# Mutating an antibody Fv against an AlpA family phage regulatory protein

The target was an AlpA family phage regulatory protein from Alphaproteobacteria, possibly a single domain of it.

Target sequence: MPQRNNGEAPMRKLKRFNDLKADKVVGNWPQLKRLVEKHNFPPGRMLGDNTRVWFEDEVDEWLESRPLAVKRAQASGGAGGEA

Starting Fv: VH: QVQLVQSGAEVKKPGSSVKVSCKASGGSITLDSIGWVRQAPGQGLEWVGSVIPILGSANYARKFQGRVTITADKSSNIAYMELTSLRFEDTAVYYCARSELELGDSDFALEIHAMDVWGQGTTVTVSS VL: QSALTQPPSASGSPGQSVTISCTGTYNDVDLLNSISWYQQHAGKVPKLMIFEVSKRPSGVPDRFSGSKSGNTASLTVSGLQAEDEADYYCSSISTNTGDWVFGGGTKLTVL

The predicted pose of the binder on its target:
């Protein structure tokens, strides 16, 4: 399946939800659903009846598309709590 | 908890190159920023550059552009800093430091956090 | 030259409070919104003490506090102890360039 380049179509890596979580892409299923619904995160594919998988290249492309920002202090300031 | 361990001390001649490694354990650095910060003897902290492994992109302080290359190998969980055309004033301790990237409250942007994990430092001495 | 300016030194007696300033430039209007502070004892690696202007990581005593007003961020160390003697650096990320910036550092002496 030469999806990217006719002579350079390598085997695509698959990830499951726990792999996405371990990589810190998502924290939980509700967040994942929001990303799919609101931010064009790949919805994944069913592998058989019970297992949803994501192509690593599609997840990486989505991450590369995210704007970068600097974590900034909240407007209400004050003495900090523990992080 | 991520921990960063750097390669050992280097003694180099002017005009040569050095490549320092920063190996992470206890977690993946794929969705982090790995920064390199140096400190010459008796001097303050100076940012050299950073890499974000998931993006494959690096950002360098203007002072070092053209002489520094910062990379990360996602599969081995190692970041590298290579500094070329070494000068006597490049003598310093070189630290790597991790800043997390995290989706912000709106789930839209990846937000860069402070440098919360530091390597032990690598002393680079440039001497004739 | 750093876009963040710190006094080179500060001092106080045990039990007193000391405040270390970190002044930004107007070239980057958001620089002070992401200020962090690092402590470095002689011969040791830096340690994050304050992030996001005023938050403390777990394990950092509450006698360390951060704030900002106008174009100046401040680190206040109250109830000074001998082990607070160290160099302190403010730092931020420029929203204009994405570069990290460190202040020149302040040597805190406990008298």
């Amino acid at each position: 399946m030469p999806q990217r380049n006719n002579g350079e179509a390598p085997m695509r890596k698959l990830k499951r939800f726990n792999d996405l979580k371990a990589d810190k892409v998502v924290g939980n299923w509700p967040q994942l659903k929001r990303l799919v619904e609101k931010h064009n995160f790949p919805p994944g594919r069913m592998l058989g009846d019970n297992t949803r998988v994501w192509f690593e290249d599609e997840v990486d492309e989505w991450l590369e598309s995210r704007p970068l920002a600097v974590k900034r202090a909240q407007a209400s300031g004050g003495a900090g709590g523990e992080a | 908890q991520v921990q960063l361990v750097q390669s050992g001390a280097e003694v180099k001649k002017p005009g040569s190159s050095v490549k320092v490694s920063c190996k992470a354990s206890g977690g993946s650095i794929t969705l982090d920023s790995i920064g390199w910060v140096r400190q010459a003897p008796g001097q303050g902290l100076e940012w050299v550059g950073s890499v974000i492994p998931i993006l494959g992109s690096a950002n360098y302080a203007r002072k070092f552009q053209g002489r520094v290359t910062i990379t990360a190998d996602k599969s081995s969980n190692i970041a590298y800093m290579e500094l070329t055309s070494l000068r006597f004033e490049d003598t310093a301790v070189y630290y790597c430091a991790r800043s997390e990237l995290e989706l912000g409250d709106s789930d839209f942007a990846l937000e860069i956090h402070a440098m919360d994990v530091w390597g032990q430092g690598t002393t680079v001495t440039v001497s004739s | 030259q750093s876009a963040l300016t710190q006094p080179p030194s500060a001092s106080g007696s045990p039990g007193q409070s000391v405040t270390i300033s970190c002044t930004g430039t107007y070239n980057d209007v958001d620089l002070l919104n992401s200020i962090s502070w690092y402590q470095q004892h002689a011969g040791k690696v830096p340690k994050l003490m304050i992030f996001e202007v005023s938050k403390r990581p777990s394990g950092v005593p509450d006698r360390f506090s951060g704030s900002k007003s106008g174009n100046t961020a401040s680190l206040t160390v109250s109830g000074l102890q001998a082990e607070d003697e160290a160099d302190y650096y403010c730092s931020s990320i420029s929203t204009n360039t994405g570069d990290w910036v460190f202040g020149g550092g302040t040597k805190l002496t406990v008298l």

The site combined a helical face, including L35, H39, W62 and L63, with the loop around K24 and an extended stretch from R66 to A73. CDR-H3 ran along that stretch, pairing backbone to backbone, while the light chain met its far end.

Binder residues are marked HC (heavy chain) or LC (light chain), and unmarked residues are the target's. Numbering is sequential along each chain. Nothing was measured in the lab: all structures and outcomes were computed. Each mutant was built on and compared with the template, meaning the best design up to that point.

## 1. HC F108G and HC I112L

Once HC F108G and HC I112L were introduced, the predicted interaction with the target strengthened. HC F108, in CDR-H3, had rested against H39 and P67, which glycine only grazed. HC L112 kept the backbone hydrogen bonds to A69 and K71. HC D105 gained a salt bridge with R34 and a backbone hydrogen bond to H39, although HC D107 let go of Q31. Removing the ring may have let the loop resettle, but neither mutation was isolated. This mutant became the template.

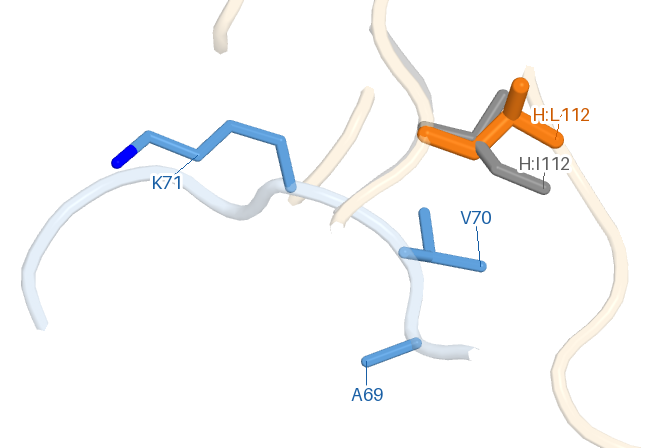
HC I112L beside A69, V70 and K71, with the old side chain in gray, the new one in orange and target residues in blue. Dashes in these pictures mark polar contacts in a single prediction; some don't hold up in repeat predictions, and the text doesn't count them.

## 2. LC G98F

With LC G98F, predicted binding came out stronger than the template's. The CDR-L3 glycine had made no lasting contact, whereas phenylalanine lay against L68, A69 and V70. The ring probably covered a nonpolar patch that glycine left open. The mutation was carried forward.

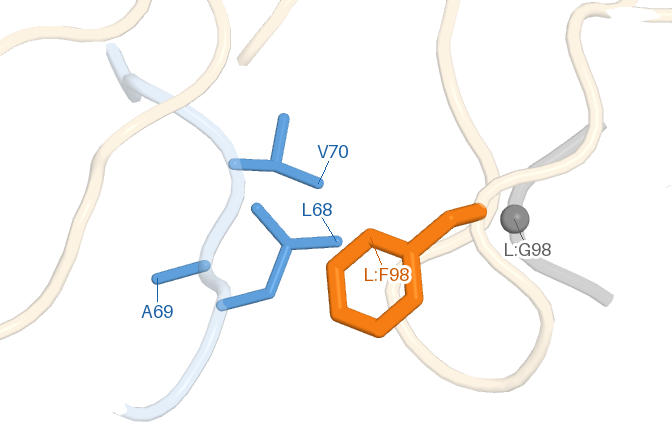
LC G98F with L68, A69 and V70.

## 3. HC L103S and HC G108S

When the binder acquired HC L103S and HC G108S, the modelled complex became less stable. HC L103, in CDR-H3, had nestled among V25, W62 and R66. Serine replaced that packing with hydrogen bonds to the backbone of K24 and V25. HC S108 met H39 and W62 and hydrogen-bonded to R66, but glycine's backbone bond to H39 disappeared. The new polar contacts apparently did not repay these losses, and the template stayed.

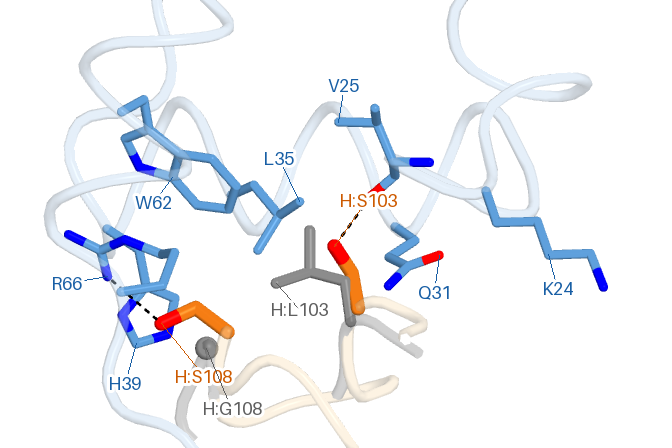
HC L103S and HC G108S among K24, V25, Q31, L35, H39, W62 and R66.

## 4. HC L31G, HC E102N, HC G104D and HC E111R

Together, HC L31G, HC E102N, HC G104D and HC E111R compromised predicted affinity. In CDR-H1, glycine gave up the leucine's packing against V25 and L63. In CDR-H3, HC R111 still lay against K71 but could not keep the glutamate's salt bridge, while HC N102 and HC D104 made no persistent contact. Lost nonpolar packing was a plausible cause, though this mutant could not separate the mutations. None was kept.

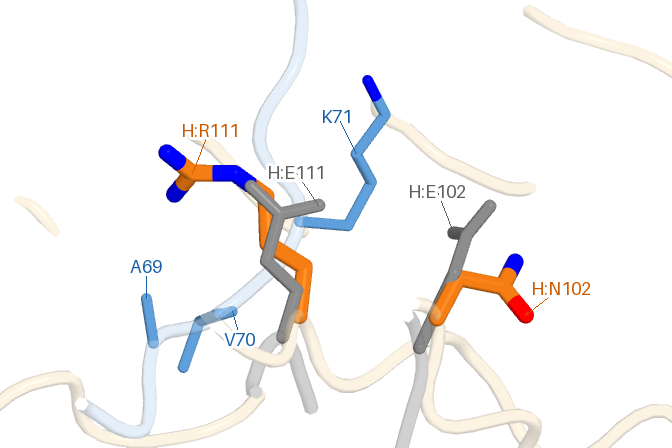
HC E111R and HC E102N near A69, V70 and K71.

## 5. LC E52D and LC F98A

For the LC E52D and LC F98A mutant, binding was expected to be weaker than the template's. The shorter acid in CDR-L2 formed a salt bridge with K71 but left A73. LC A98 no longer reached L68, A69 or V70. Since adding the ring alone had helped, its removal was the likelier cause. The template was retained.

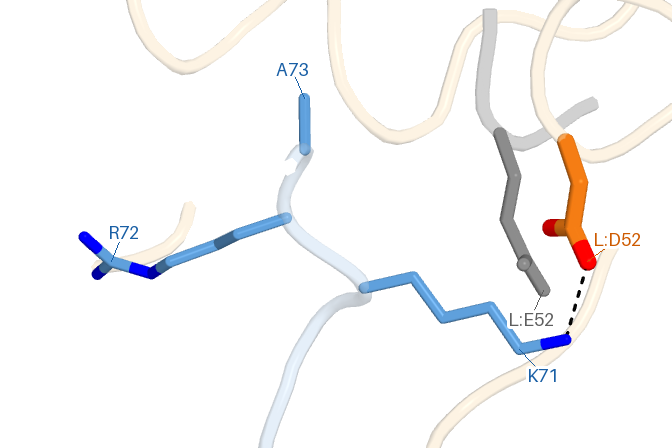
LC E52D beside K71, R72 and A73.

## 6. HC L103Y

Applied to the template, HC L103Y was predicted to be binding-neutral. Tyrosine kept V25 and W62, exchanged R66 for L35 and hydrogen-bonded to the V25 backbone, while HC D105 lost its salt bridge with R34. Set beside the serine mutant, this suggested that bulk at this position mattered more than a hydrogen bond. Leucine stayed.

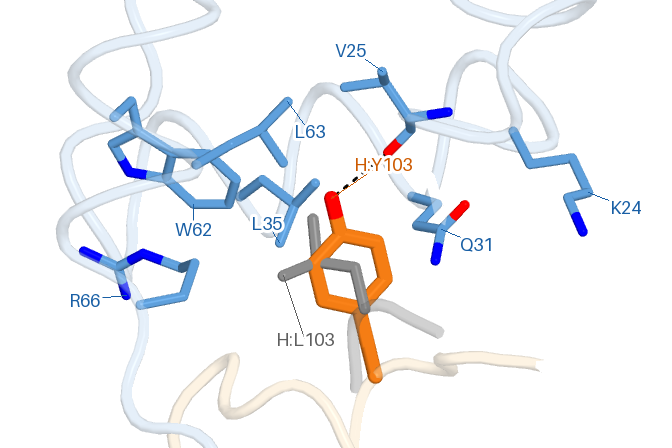
HC L103Y among K24, V25, Q31, L35, W62, L63 and R66.

## 7. HC I52L, HC G108P, HC L110M and HC L112V

Once HC I52L, HC G108P, HC L110M and HC L112V were introduced, the predicted interaction weakened sharply. HC L52, in CDR-H2, still met L68. HC M110 and HC V112 kept their backbone pairing and added contact with L63 and L68, respectively. HC P108 sat against L35 and H39 without glycine's backbone bond to H39. Proline is rigid and lacks an amide hydrogen, so it may have distorted the loop, but the contacts did not explain so large a drop. The mutant was set aside.

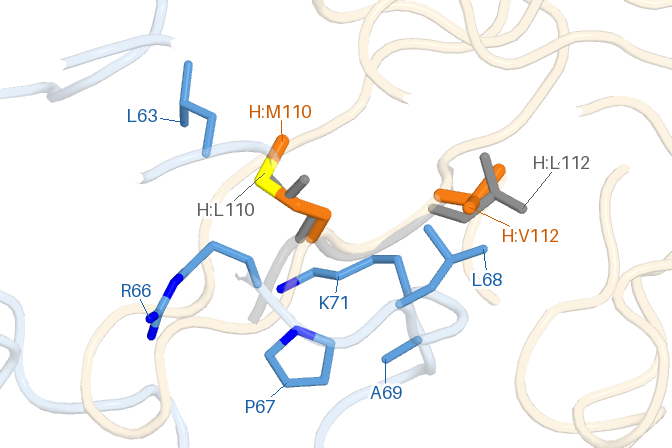
HC L110M and HC L112V with L63, R66, P67, L68, A69 and K71.

## 8. HC L31S, HC G108F, HC L112I and LC F98G

With HC L31S, HC G108F, HC L112I and LC F98G, predicted binding came out far weaker than the template's. No reliable arrangement of the complex emerged, so new contacts could not be read. The mutant undid both earlier gains and put a small polar residue where HC L31 had covered V25 and L63, and either could have contributed. The template stood.

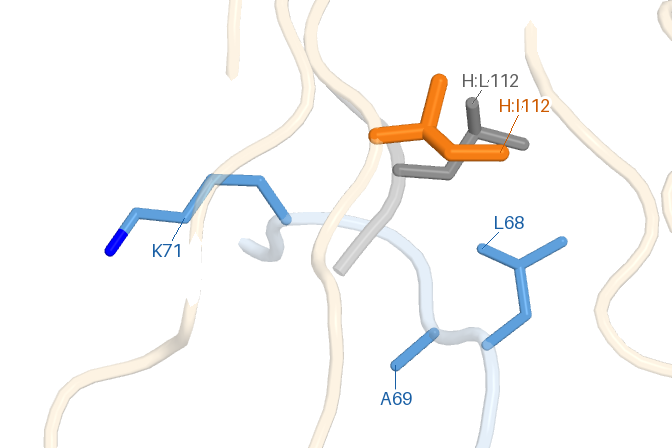
HC L112I with L68, A69 and K71.

## 9. HC I54L and HC E111G

When the binder acquired HC I54L and HC E111G, the modelled complex was about as stable as before. The CDR-H2 leucine shifted from D60 toward L63 and kept E64, a similar fit for a similar side chain. HC G111 lost the salt bridge and most of the packing with K71, which suggested that this charge pair contributed little. Neither mutation was adopted.

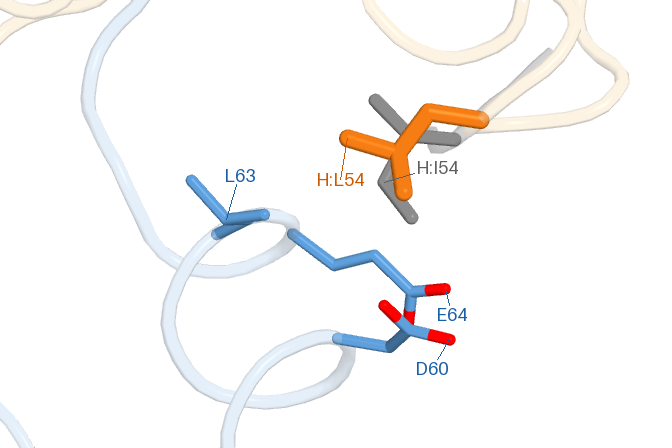
HC I54L against D60, L63 and E64.

## 10. HC E111R

On its own, the HC E111R mutation spared predicted affinity. Arginine lost the salt bridge but still lay along K71, and framework residue HC K74 paired with D60. Tolerance of a charge reversal implied that the loss in mutant 4 arose from its other mutations or their combination. The template was unchanged.

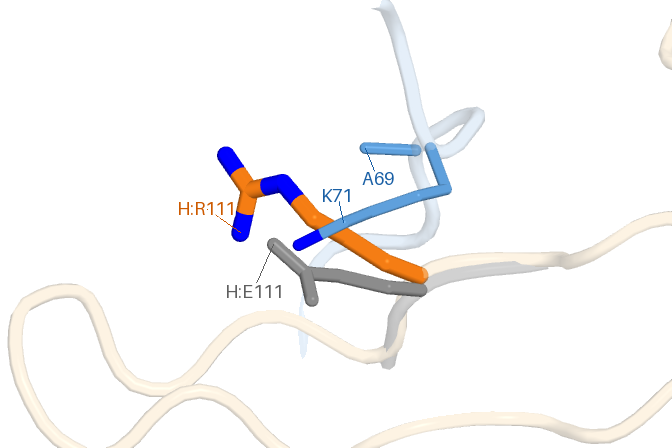
HC E111R next to A69 and K71.

## 11. HC I52N and HC D105G

For the HC I52N and HC D105G mutant, binding was expected to be on par with the template's. Asparagine only brushed L68, where isoleucine had packed. Glycine shed the aspartate's bonds to Q31, R34 and H39. Such polar contacts may gain little over contact with water, and the HC K74 salt bridge to D60 may have compensated. The mutations were not kept.

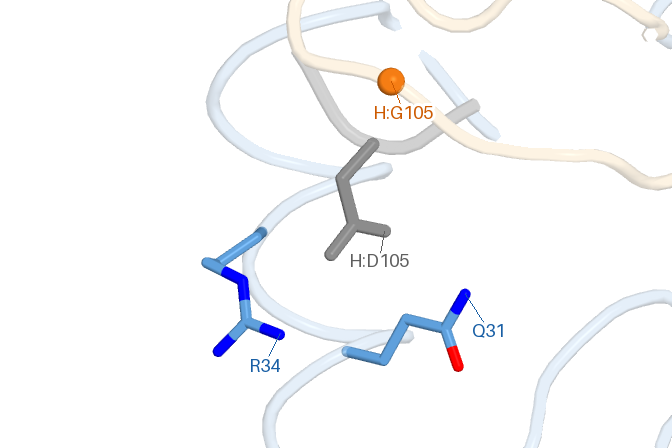
HC D105G with Q31 and R34.

## 12. HC T30I

Applied to the template, HC T30I left predicted binding about the same. Neither threonine nor isoleucine at this CDR-H1 position held a contact with the target, so the added nonpolar surface presumably had nothing to cover. The template remained as it was.

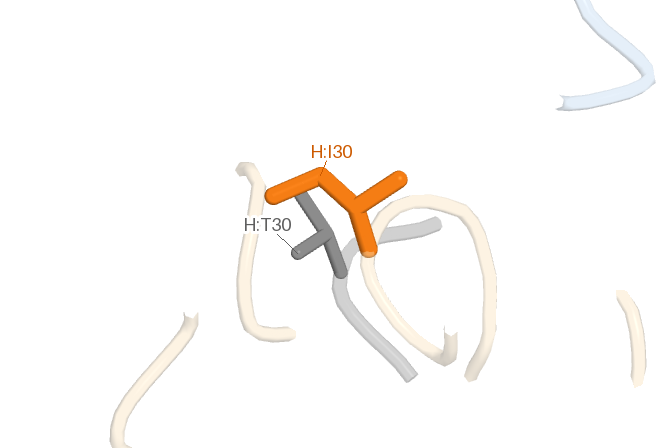
HC T30I, with no target residue close enough to be drawn.

## 13. HC T30I, HC A109I, HC E111R and HC H113R

Once HC T30I, HC A109I, HC E111R and HC H113R were introduced, the predicted interaction strengthened. HC I30 now reached D23, and HC I109 put a larger nonpolar group against P67. Both arginines lay along K71, HC R113 despite the nearby like charge. HC E102 also formed a salt bridge with K71 in this design, perhaps easing the repulsion. Because HC T30I and HC E111R had each been neutral alone, the gain probably came from HC A109I, HC H113R or the combination. This mutant became the template.

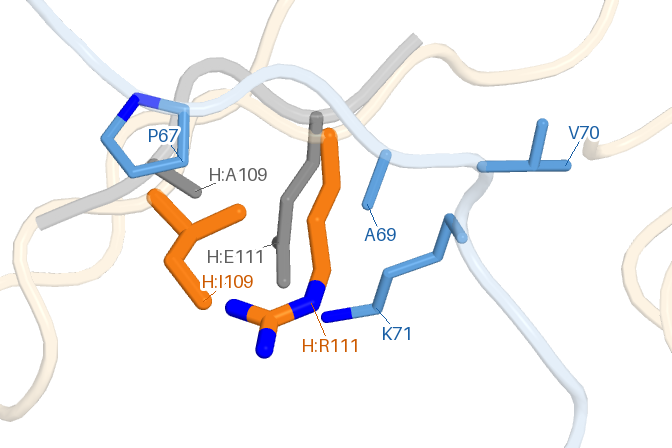
HC E111R and HC A109I along P67, A69, V70 and K71.

## 14. HC L31G, HC E102D, HC I109T and LC T95S

With HC L31G, HC E102D, HC I109T and LC T95S, predicted binding came out much weaker than the template's. HC G31 lost V25 and L63, and neighboring HC I30 left D23. HC D102 preserved the K71 salt bridge, HC T109 offered P67 a more polar surface, and LC S95 in CDR-L3 loosened from V70. Thinner nonpolar packing at several places probably added up. Nothing was carried forward.

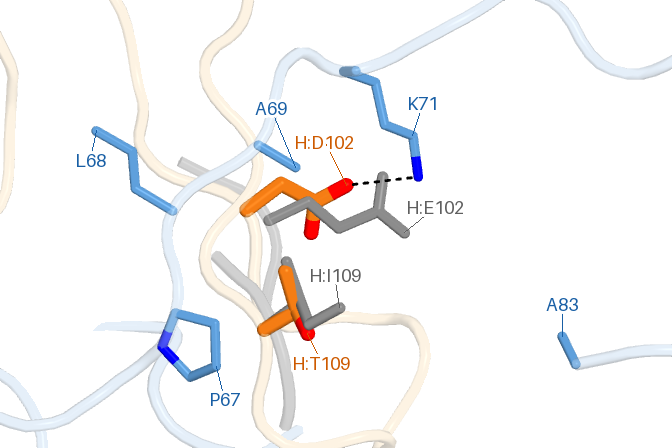
HC I109T and HC E102D with P67, L68, A69, K71 and A83.

## 15. HC I54K, HC L101M, HC I109F and LC S34D

When the binder acquired HC I54K, HC L101M, HC I109F and LC S34D, the complex was predicted to be far less stable. Its geometry was too uncertain to assign contacts. In the template, HC I54 had lain against D60 and L63 and HC I109 against P67, while HC L101 and LC S34 only skirted the extended stretch. A charge beside L63 or an oversized ring at P67 might have interfered, but the cause stayed unresolved. The template was kept.

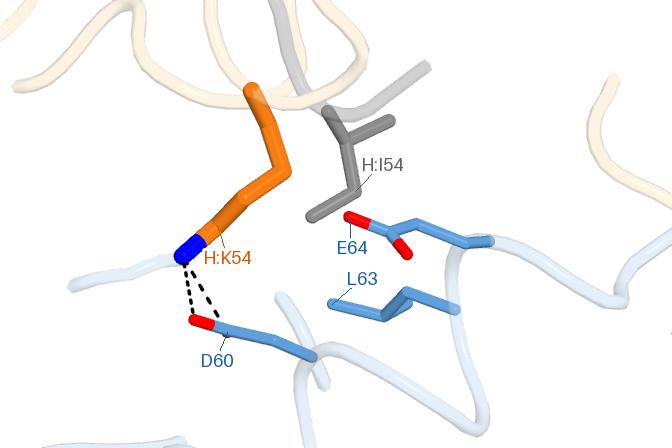
HC I54K with D60, L63 and E64.

## 16. HC R111T and HC R113I

The HC R111T and HC R113I mutations together compromised predicted affinity. HC T111 kept K71 and added V70, while HC I113 almost lost touch with K71. Removing positive charge near that lysine therefore brought no net benefit. As HC position 111 had tolerated very different residues, the lost reach of HC R113 was the likelier cause. Both arginines stayed.

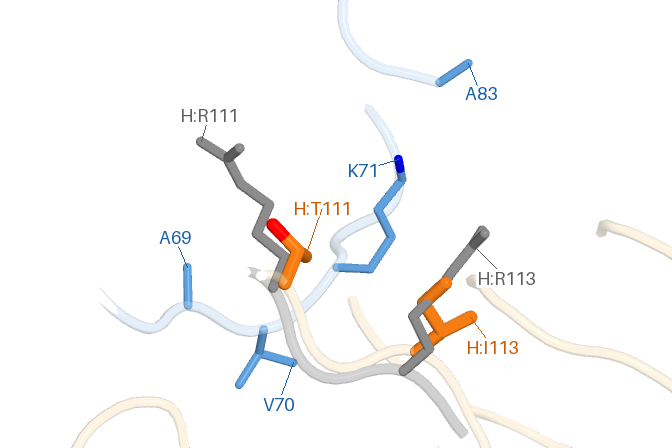
HC R111T and HC R113I near A69, V70, K71 and A83.

## 17. LC D30E

For the LC D30E mutant, binding was expected to be weaker than the template's. The CDR-L1 aspartate had formed a salt bridge with R72, whereas the longer glutamate only grazed A73. LC L31 and LC N33 made new backbone bonds to A73 and K71, respectively, while HC E102, HC R111 and HC L112 lost contacts with K71. The extra methylene apparently shifted how the target's strand sat between the chains. Aspartate was retained.

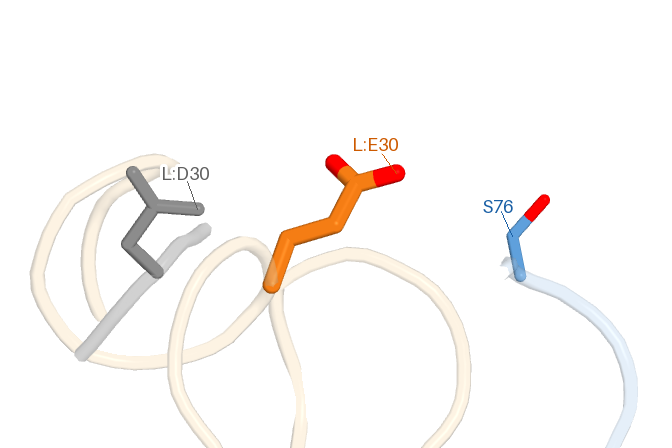
LC D30E near S76, with the old binder laid onto the new pose.

## 18. HC D105G

Applied alone to the template, HC D105G was predicted to be binding-neutral. Glycine gave up the R34 salt bridge and the packing against Q31, leaving only glancing contact with that helix. As in mutant 11, the aspartate appeared dispensable. The template did not change.

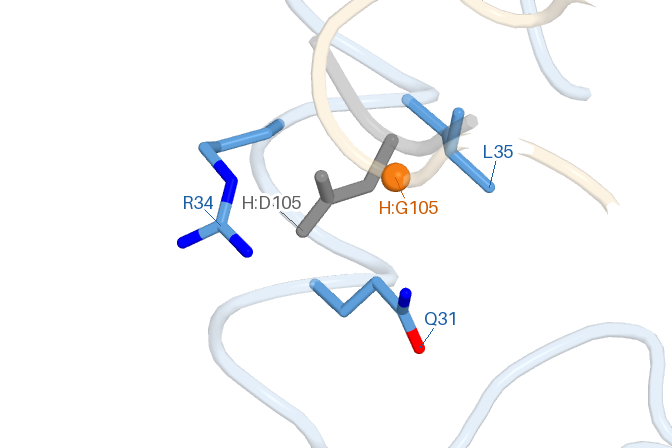
HC D105G beside Q31, R34 and L35.

## The final design

Mutant 13 was the best overall, with a confidently modelled interface and much stronger predicted binding than the start. It carried HC T30I, HC F108G, HC A109I, HC E111R, HC I112L, HC H113R and LC G98F.

Final Fv: VH: QVQLVQSGAEVKKPGSSVKVSCKASGGSIILDSIGWVRQAPGQGLEWVGSVIPILGSANYARKFQGRVTITADKSSNIAYMELTSLRFEDTAVYYCARSELELGDSDGILRLRAMDVWGQGTTVTVSS VL: QSALTQPPSASGSPGQSVTISCTGTYNDVDLLNSISWYQQHAGKVPKLMIFEVSKRPSGVPDRFSGSKSGNTASLTVSGLQAEDEADYYCSSISTNTFDWVFGGGTKLTVL

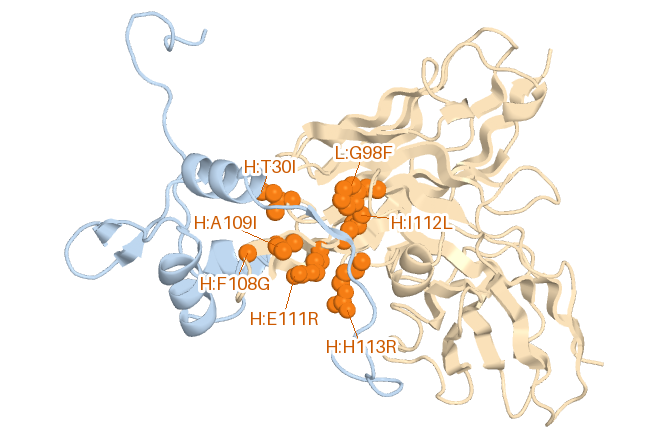
The whole final complex, with the target in pale blue, the binder in pale orange and side chains that differ from the start as orange spheres.

## What the predictions favored

The predictions favored a binder that paired with the target's P67 to K71 backbone through HC L110 and HC L112 and surrounded that pairing with nonpolar side chains. The clearest single gain was the ring of LC F98 over L68, A69 and V70. The clearest polar requirement was aspartate at LC position 30, facing R72, where even glutamate fared worse.

Evidence from combined mutations also favored leucine at HC position 31 against V25 and L63, a bulky residue at HC 103 against V25 and W62, and an aliphatic one at HC 54. Glycine at HC 108, isoleucine at HC 109 against P67 and arginine at HC 113 along K71 belonged to improved mutants, though none was tested alone.

The salt bridges from HC positions 105 and 111 could be removed at little predicted cost, so charge pairing alone was a poor guide. The predictions argued against lengthening LC D30 and, less directly, against proline at HC 108 and small residues in place of HC L31, HC L103 or LC F98.